# Designing a minibinder against an EVE domain-containing protein

The target is an EVE domain-containing protein from Pasteurellaceae, and the sequence shown may be one domain of it.

Target sequence: MKKYWWVNQSTKKGYAQNKIIWAPEKNKQGNRVPHWDSLFDANIGDEVIHYTDGYIVGISQVIGKAKKASNPYPDNLQWGINGKQLTIEYYEINPIHKEAIHLNIRKDDKSVFDKNGHVKQGYFFLIDDMLQQEIKKLLEKNNHEAL

Its site has two neighbouring parts. One is a helical stretch carrying Lys136, Leu139, Glu140, Asn143, His144 and Ala146, followed by the terminal Leu147. The other is a surface of strands and loops that includes Lys2, Glu47, Ile59 to Gln61 and Glu89 to Asn94.

Starting binder, a helical protein of 86 residues: MTAADIFEGIGNFTDEDMKRFFELFKAVLKATGQTISELLEEVAVEIRKRYSEEEIEEFLDKLQSYARRKKKARQYVAFKLRQLLQ

Folding the sequences together gives this model.
Amino acid sequence: MKKYWWVNQSTKKGYAQNKIIWAPEKNKQGNRVPHWDSLFDANIGDEVIHYTDGYIVGISQVIGKAKKASNPYPDNLQWGINGKQLTIEYYEINPIHKEAIHLNIRKDDKSVFDKNGHVKQGYFFLIDDMLQQEIKKLLEKNNHEAL
Amino acid sequence: MTAADIFEGIGNFTDEDMKRFFELFKAVLKATGQTISELLEEVAVEIRKRYSEEEIEEFLDKLQSYARRKKKARQYVAFKLRQLLQ
């Protein structure tokens, strides 16, 4: 079954975020990080919700499985050289503020949001069904109104 | 008005055909009250009835190219349609 993912991205990543999602192999302590390794669980055809600075700003489809890859960000080598990357096809949307997702849905969600309805710290998360359905409704409304 | 009506008169996948696609898509949404997803499922069925695999890819490329020059919402429609036809 098609899965839906959420990625928390920095606003300063440039064009690479339009083609790939990259994460380091290990943190500074030498340990693997589950929400980085989750890239390996994404399959071709899965959809990704791209979040930055309070807004859903884009969607993408996975077009290539995650594989080992060098850090593509020359100004951010502090995370090491070795990592993995997922290949995507990215589409920018008219931004949707996270608060358009009802607070009750955000507080009940365990996948992306914490108990207070704030986005969890982390990188790449599988989205639970209830949250995915709410995001789908918002995408439909946002784009229907702008056609 | 139905999804099939969108494809009457579409010929060589010109910019005018892509413009007509989006205008008729909007008109069907208004007439039926369907969501974008519901209409796109019907559009995908109509496309598969009418076009070869090669023609489908050409249509999707032309639609995406046209939509990129226009509105983000039209890009969204083209993106979701490609997903359905993969």

Every structure here is computed, and every change in binding is a prediction rather than a measurement. Each mutant is compared with the working design, the best so far, and all replacements are in the binder.

## p.Tyr76Trp and p.Val77Ile

In the presence of p.Tyr76Trp and p.Val77Ile, predicted binding appears greatly diminished. In helix 5, Tyr76 rests against the target's Ile59, Leu139 and Asn143, while Val77 grazes its Leu147. The mutant cannot be placed reliably. Both side chains grow, so crowding is plausible, but neither can be singled out. The starting design stays.

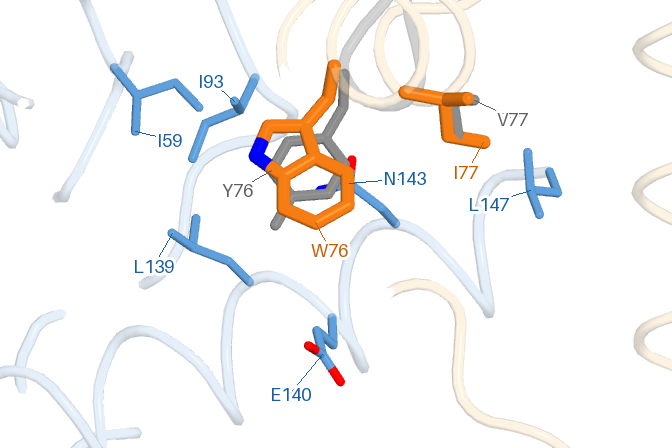
Replacements p.Tyr76Trp and p.Val77Ile near target Ile59, Leu139, Asn143 and Leu147, with old side chains gray, new ones orange and target residues blue. These views use one predicted model apiece and draw its polar contacts as dashes; the discussion ignores those that don't recur across predictions.

## p.Thr35Tyr

With p.Thr35Tyr, computed binding deteriorates, and the mutant is dropped. Thr35 lies in a loop and only brushes the target's Glu140. With tyrosine, no dependable complex emerges. A large ring may fit poorly here, though so slight an original contact explains little.

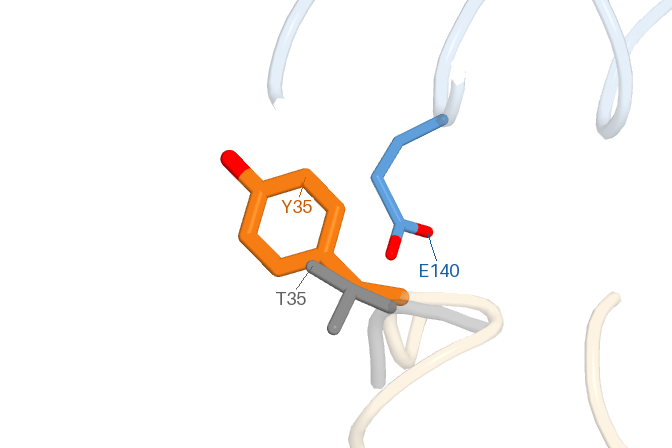
Replacement p.Thr35Tyr beside target Glu140.

## p.Leu29Ser and p.Phe79Ser

Swapped into the working design, p.Leu29Ser and p.Phe79Ser severely impair predicted binding. Leu29 in helix 2 leans on the target's His144, and Phe79 in helix 5 covers its Ile59, Ser60, Gln61 and Tyr91. The mutant's placement is uncertain. Small, polar serines probably give up nonpolar packing on both parts of the site, in unknown shares. Neither is kept.

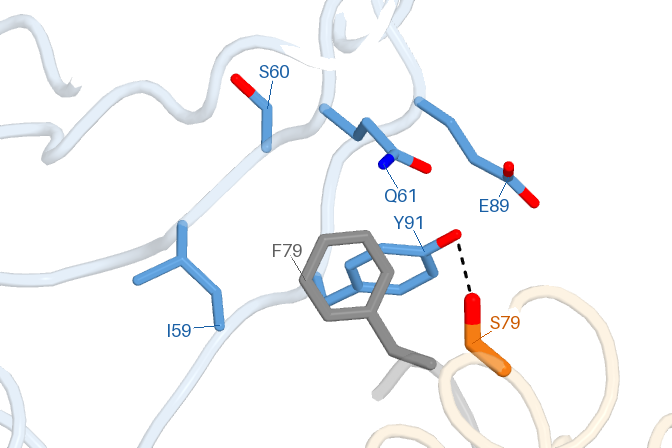
Replacement p.Phe79Ser with target Ile59, Ser60, Gln61 and Tyr91.

## p.Arg74Gln

The prediction for p.Arg74Gln is a probable gain in affinity. Arginine and glutamine at this helix 5 position both merely skim the target's Leu147. Elsewhere, binder Val77 settles against Leu147, and binder Lys71 loses its hydrogen bond to that residue's backbone. Removing a positive charge from a basic stretch of the binder might help, but the contacts offer no clear reason. Gln74 enters the working design.

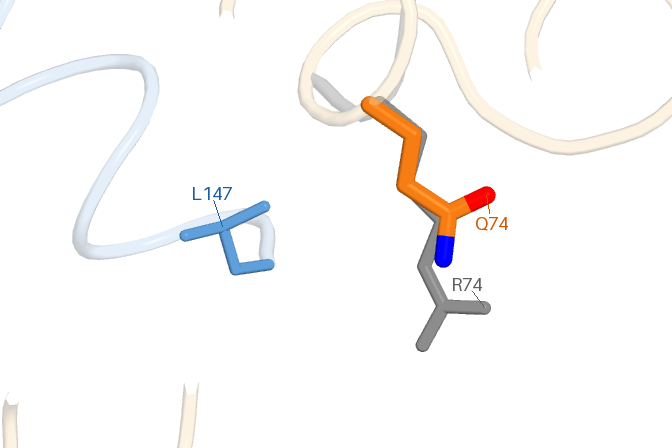
Replacement p.Arg74Gln next to target Leu147.

## p.Ile36Phe and p.Ala73His

With p.Ile36Phe and p.Ala73His present, modelled binding appears much weaker. Ile36 in helix 3 meets the target's Asn143, His144 and Leu147, and Ala73 in helix 5 meets its Asn143, Ala146 and Leu147. The mutant finds no convincing binding arrangement. Two new rings aimed at the same patch may overfill it, although either could be responsible. Both are discarded.

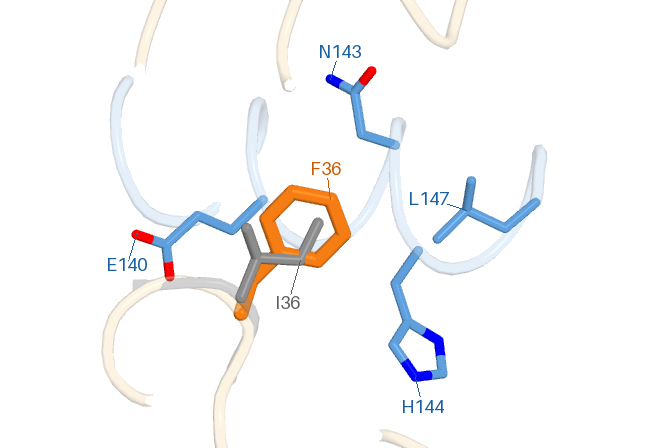
Replacement p.Ile36Phe with target Glu140, Asn143, His144 and Leu147.

## p.Leu24Asn and p.Ala78Val

For p.Leu24Asn with p.Ala78Val, predicted binding remains about the same. Position 24, in helix 2, has no lasting target contact as either residue. Ala78 in helix 5 has none either, while valine just reaches the target's Tyr91. Elsewhere, binder Gln83 meets target Glu47, and binder Lys80 no longer lies close to target Lys2. The replacements may each be neutral or may offset one another, and neither is carried forward.

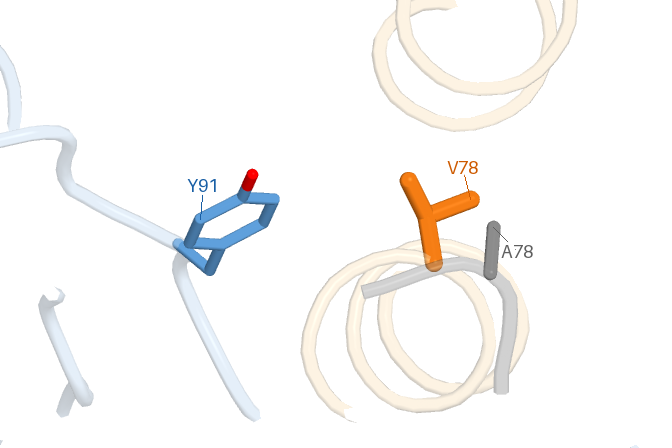
Replacement p.Ala78Val beside target Tyr91.

## p.Ala73Gly

Introduced alone, p.Ala73Gly impairs computed binding. Alanine's methyl group nestles against the target's Asn143, Ala146 and Leu147, which glycine hardly reaches. Binder Arg68 gains a hydrogen bond to the backbone of target Tyr90, and binder Lys80 again parts from target Lys2. Lost packing and glycine's low helix propensity may outweigh these shifts. The working design keeps alanine.

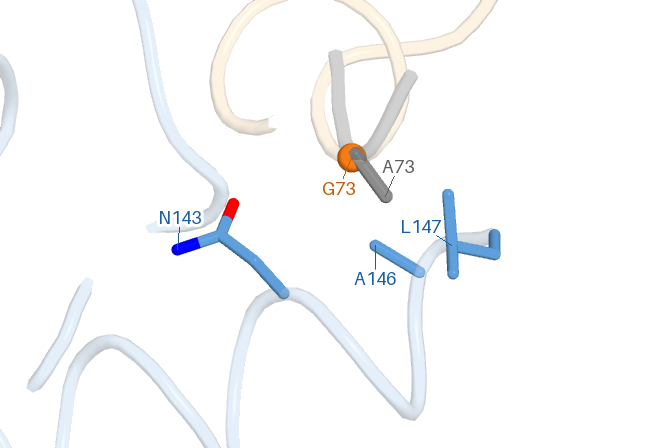
Replacement p.Ala73Gly with target Asn143, Ala146 and Leu147.

## p.Ala73Gly and p.Lys80Val

The forecast for p.Ala73Gly together with p.Lys80Val is probably higher affinity. Gly73 trades alanine's packing for a backbone-to-backbone hydrogen bond with the target's Ala146. Lys80, in helix 5, forms a salt bridge with target Glu47 but sits near the like charge of target Lys2; valine makes no persistent contact. Binder Ser37 and Arg68 gain hydrogen bonds to target Lys136 and Tyr90, respectively, while binder Lys72 loses its salt bridge to target Glu92.

Since glycine alone fares worse, p.Lys80Val makes the difference in this background, though it is never tested by itself. Relief of repulsion may contribute, but Lys80 also leaves Lys2 in the previous two mutants without a net gain. Both replacements join the working design.

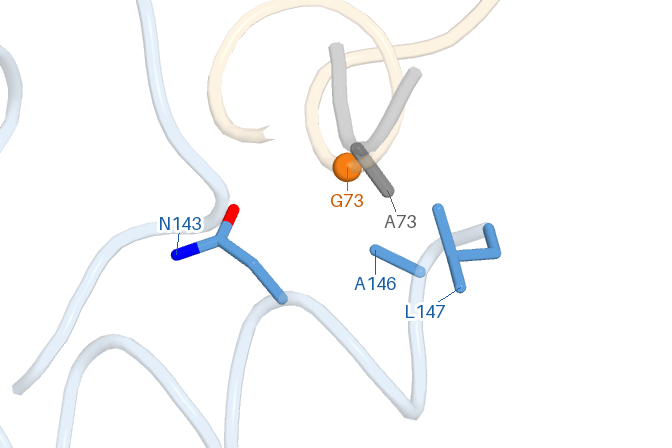
Replacement p.Ala73Gly shown with target Asn143, Ala146 and Leu147.

## p.Phe25Met

In the presence of p.Phe25Met, predicted binding appears essentially unaffected. Phe25 in helix 2 lies against the target's Leu147. Methionine does not hold that contact, and binder Lys26 loses its hydrogen bond to the Leu147 backbone. These interactions therefore seem to contribute little. Phe25 stays.

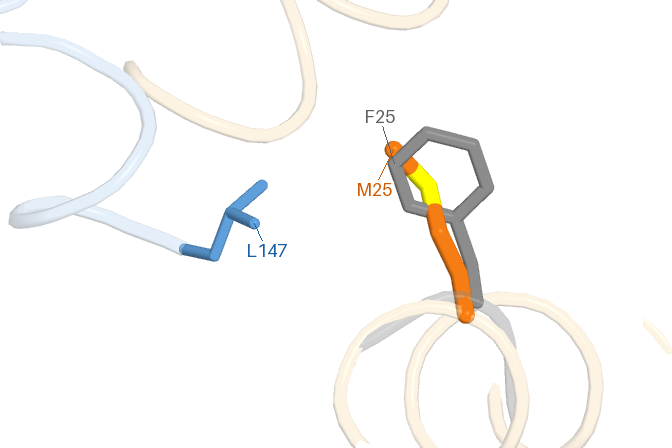
Replacement p.Phe25Met near target Leu147.

## p.Ala78Val

With p.Ala78Val alone, modelled binding improves. Alanine now grazes the target's Tyr91, whereas valine packs against it, a natural pairing of a branched nonpolar group with an aromatic ring. Binder Gln75 also meets Tyr91, and binder Tyr76 gains a hydrogen bond to target Lys136, although Gly73 loses its bond to target Ala146.

The fuller packing probably helps. The earlier neutral result involves both p.Leu24Asn and a different working design, and either could account for the contrast. Val78 is carried forward.

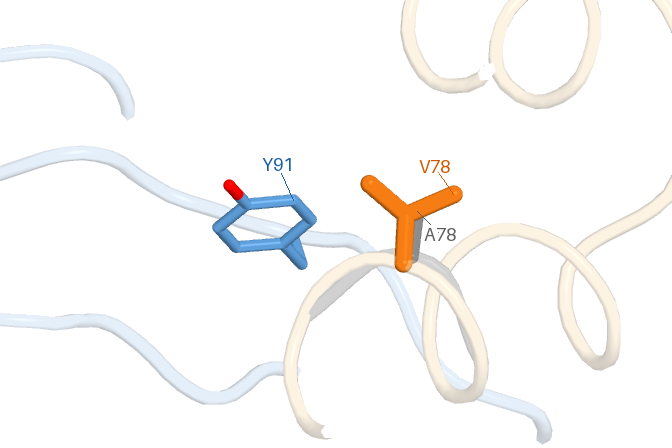
Replacement p.Ala78Val against target Tyr91.

## p.Ser37Leu

Placed in the working design, p.Ser37Leu weakens predicted binding. Ser37 in helix 3 hydrogen-bonds to the target's Lys136 and Glu140, and also engages Glu140 through its backbone. Leucine retains only the backbone bond. Binder Tyr76 loses its bond to Lys136 too, and binder Lys71 lets go of target Leu147. A hydroxyl likely suits these charged neighbours better than a hydrocarbon does, and serine stays.

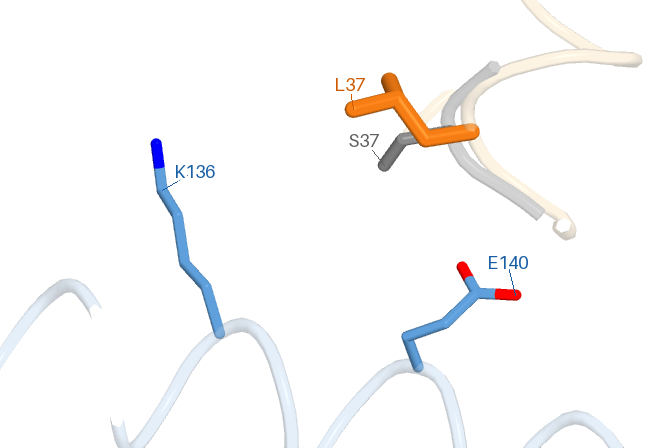
Replacement p.Ser37Leu with target Lys136 and Glu140.

## p.Phe79His

The expectation for p.Phe79His is a probable loss in affinity. Phe79 spreads across the target's Glu47, Ile59, Ser60, Gln61 and Tyr91. Histidine adds a hydrogen bond to Glu47 but gives up packing with Ser60 and Gln61, and binder Arg82 loses its bond to target Tyr91. Even with a new salt bridge from binder Arg68 to target Glu89, polar gains seem not to repay the loss of a broad hydrophobic ring. Phe79 remains.

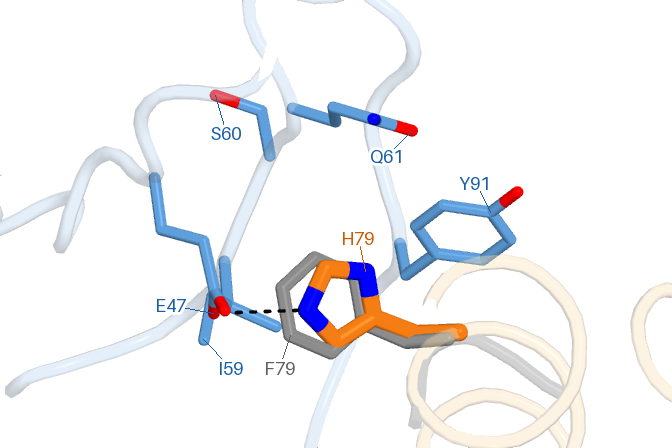
Replacement p.Phe79His with target Glu47, Ile59, Ser60, Gln61 and Tyr91.

## p.Ile36Met and p.Gly73Val

With p.Ile36Met and p.Gly73Val, computed binding appears sharply reduced. Met36 keeps isoleucine's contacts with the target's Asn143 and His144 and reaches its Leu147, but loses the backbone hydrogen bond to its Glu140. Val73 presses on target Asn143, Ala146 and Leu147, which glycine only skims. Meanwhile, binder Ser37 loses its side-chain bonds to target Lys136 and Glu140. Either replacement, or both, may push helix 3 out of position, and neither is retained.

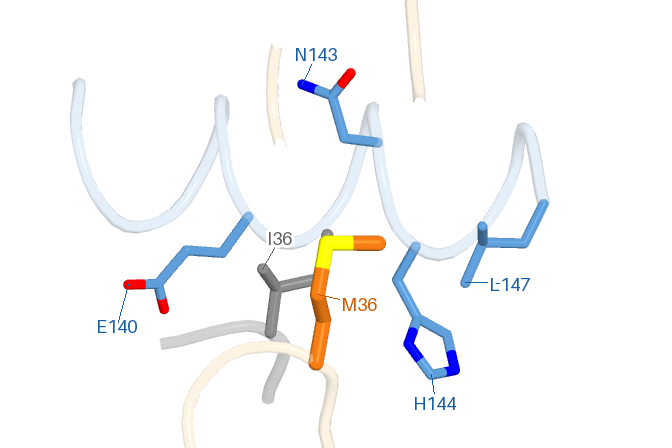
Replacement p.Ile36Met with target Glu140, Asn143, His144 and Leu147.

## p.Ser37Asn and p.Gln83Arg

For p.Ser37Asn with p.Gln83Arg, predicted binding declines. Asn37 touches the target's Glu140 and keeps the backbone bond, but lacks serine's side-chain bonds to Lys136 and Glu140. In helix 5, Gln83 packs against and hydrogen-bonds to target Gln61. Arginine instead forms a salt bridge with target Glu47, close to the positive Lys2. Each replacement has a plausible cost, so the blame cannot be divided. The working design is unchanged.

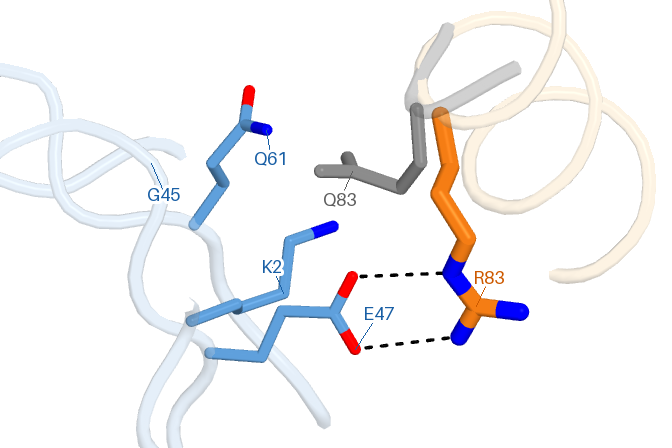
Replacement p.Gln83Arg with target Lys2, Glu47 and Gln61.

## p.Lys71Arg

Swapped in, p.Lys71Arg does not appreciably alter modelled binding. Lys71, in the loop before helix 5, rests on the target's Leu147 and hydrogen-bonds to its backbone. Arginine does the same and adds a bond to the backbone of target Ala146. Either long, basic side chain seems adequate, and lysine stays.

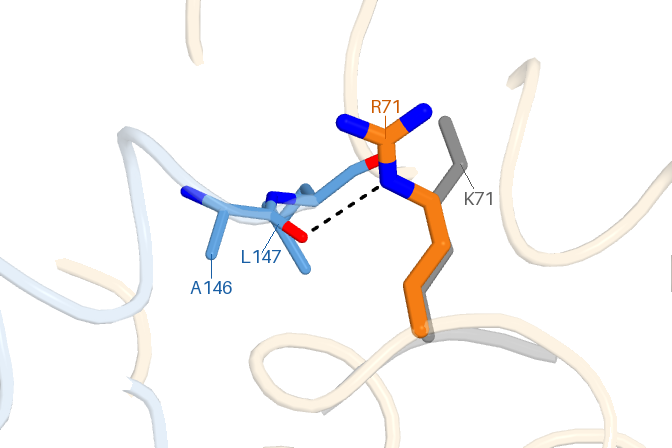
Replacement p.Lys71Arg beside target Ala146 and Leu147.

## p.Lys72Asn

The prediction for p.Lys72Asn is probably a large loss in affinity. Lys72, early in helix 5, lies along the target's Glu92, Ile93 and Asn94. With asparagine, the complex cannot be modelled with confidence. The shorter, neutral side chain presumably lacks lysine's reach and its attraction to the acidic Glu92. The mutant is set aside.

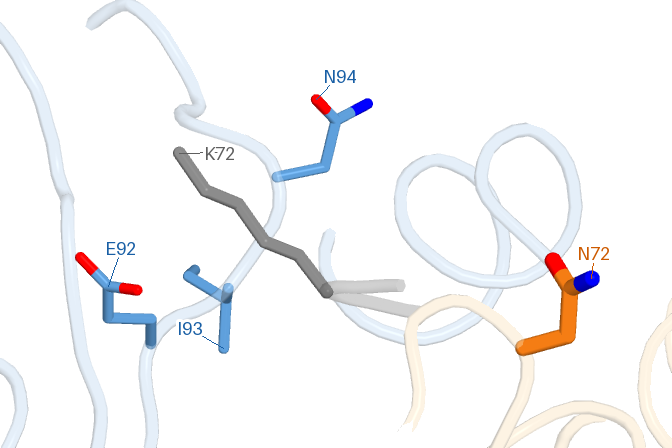
Replacement p.Lys72Asn, with the mutant laid onto the earlier design's pose, near target Glu92, Ile93 and Asn94.

## p.Gly73Ser

In the presence of p.Gly73Ser, predicted binding appears greatly diminished. Serine packs against the target's Asn143, Ala146 and Leu147, which glycine scarcely touches, and hydrogen-bonds to the Ala146 backbone. However, binder Lys71 loses its hold on Leu147, and binder Ser37 loses its bond to target Lys136. Since alanine is accommodated earlier, a hydroxyl may be too bulky or too polar for this close approach. Gly73 stays.

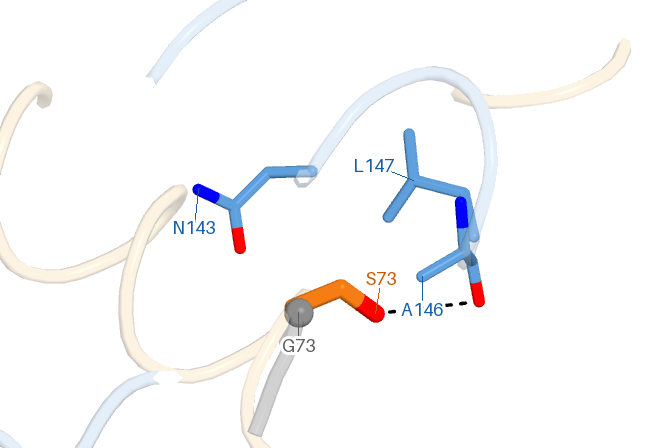
Replacement p.Gly73Ser with target Asn143, Ala146 and Leu147.

## The overall best design

The best design carries p.Ala73Gly, p.Arg74Gln, p.Ala78Val and p.Lys80Val, all in helix 5. It is predicted to bind far better than the starting design, with a confidently modelled interface.

Final sequence: MTAADIFEGIGNFTDEDMKRFFELFKAVLKATGQTISELLEEVAVEIRKRYSEEEIEEFLDKLQSYARRKKKGQQYVVFVLRQLLQ

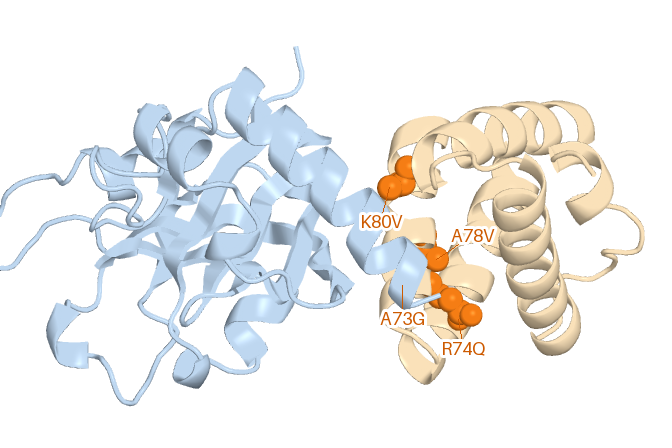
The whole final complex, with the target pale blue, the binder pale orange and side chains that differ from the start as orange spheres.

## What this target wants from a binder

On the strand surface, the predictions favor hydrophobic cover: binder Phe79 across target Ile59 to Gln61 and Tyr91, and Val78 against Tyr91. They also favor the long, basic binder Lys72 along target Glu92 to Asn94. Near target Lys2 and Glu47, neutral binder residues such as Val80 and Gln83 are preferred, although that evidence comes from paired replacements.

At the target's helix, the predictions favor the small hydroxyl of binder Ser37 between Lys136 and Glu140. Binder Leu29, Ile36 and Tyr76 supply packing and are worth keeping, though each is changed only alongside another residue. Binder position 73 should stay very small: alanine does better beside Lys80, and glycine serves once Val80 is present. Glutamine is favored over arginine at binder position 74, while positions 25 and 71 tolerate conservative changes.

The predictions argue against a polar residue at binder position 79, a short one at 72, a large ring at 35, a larger side chain at 37 and anything beyond alanine at 73. They also warn against accepting a new hydrogen bond or salt bridge without checking which existing contacts it displaces.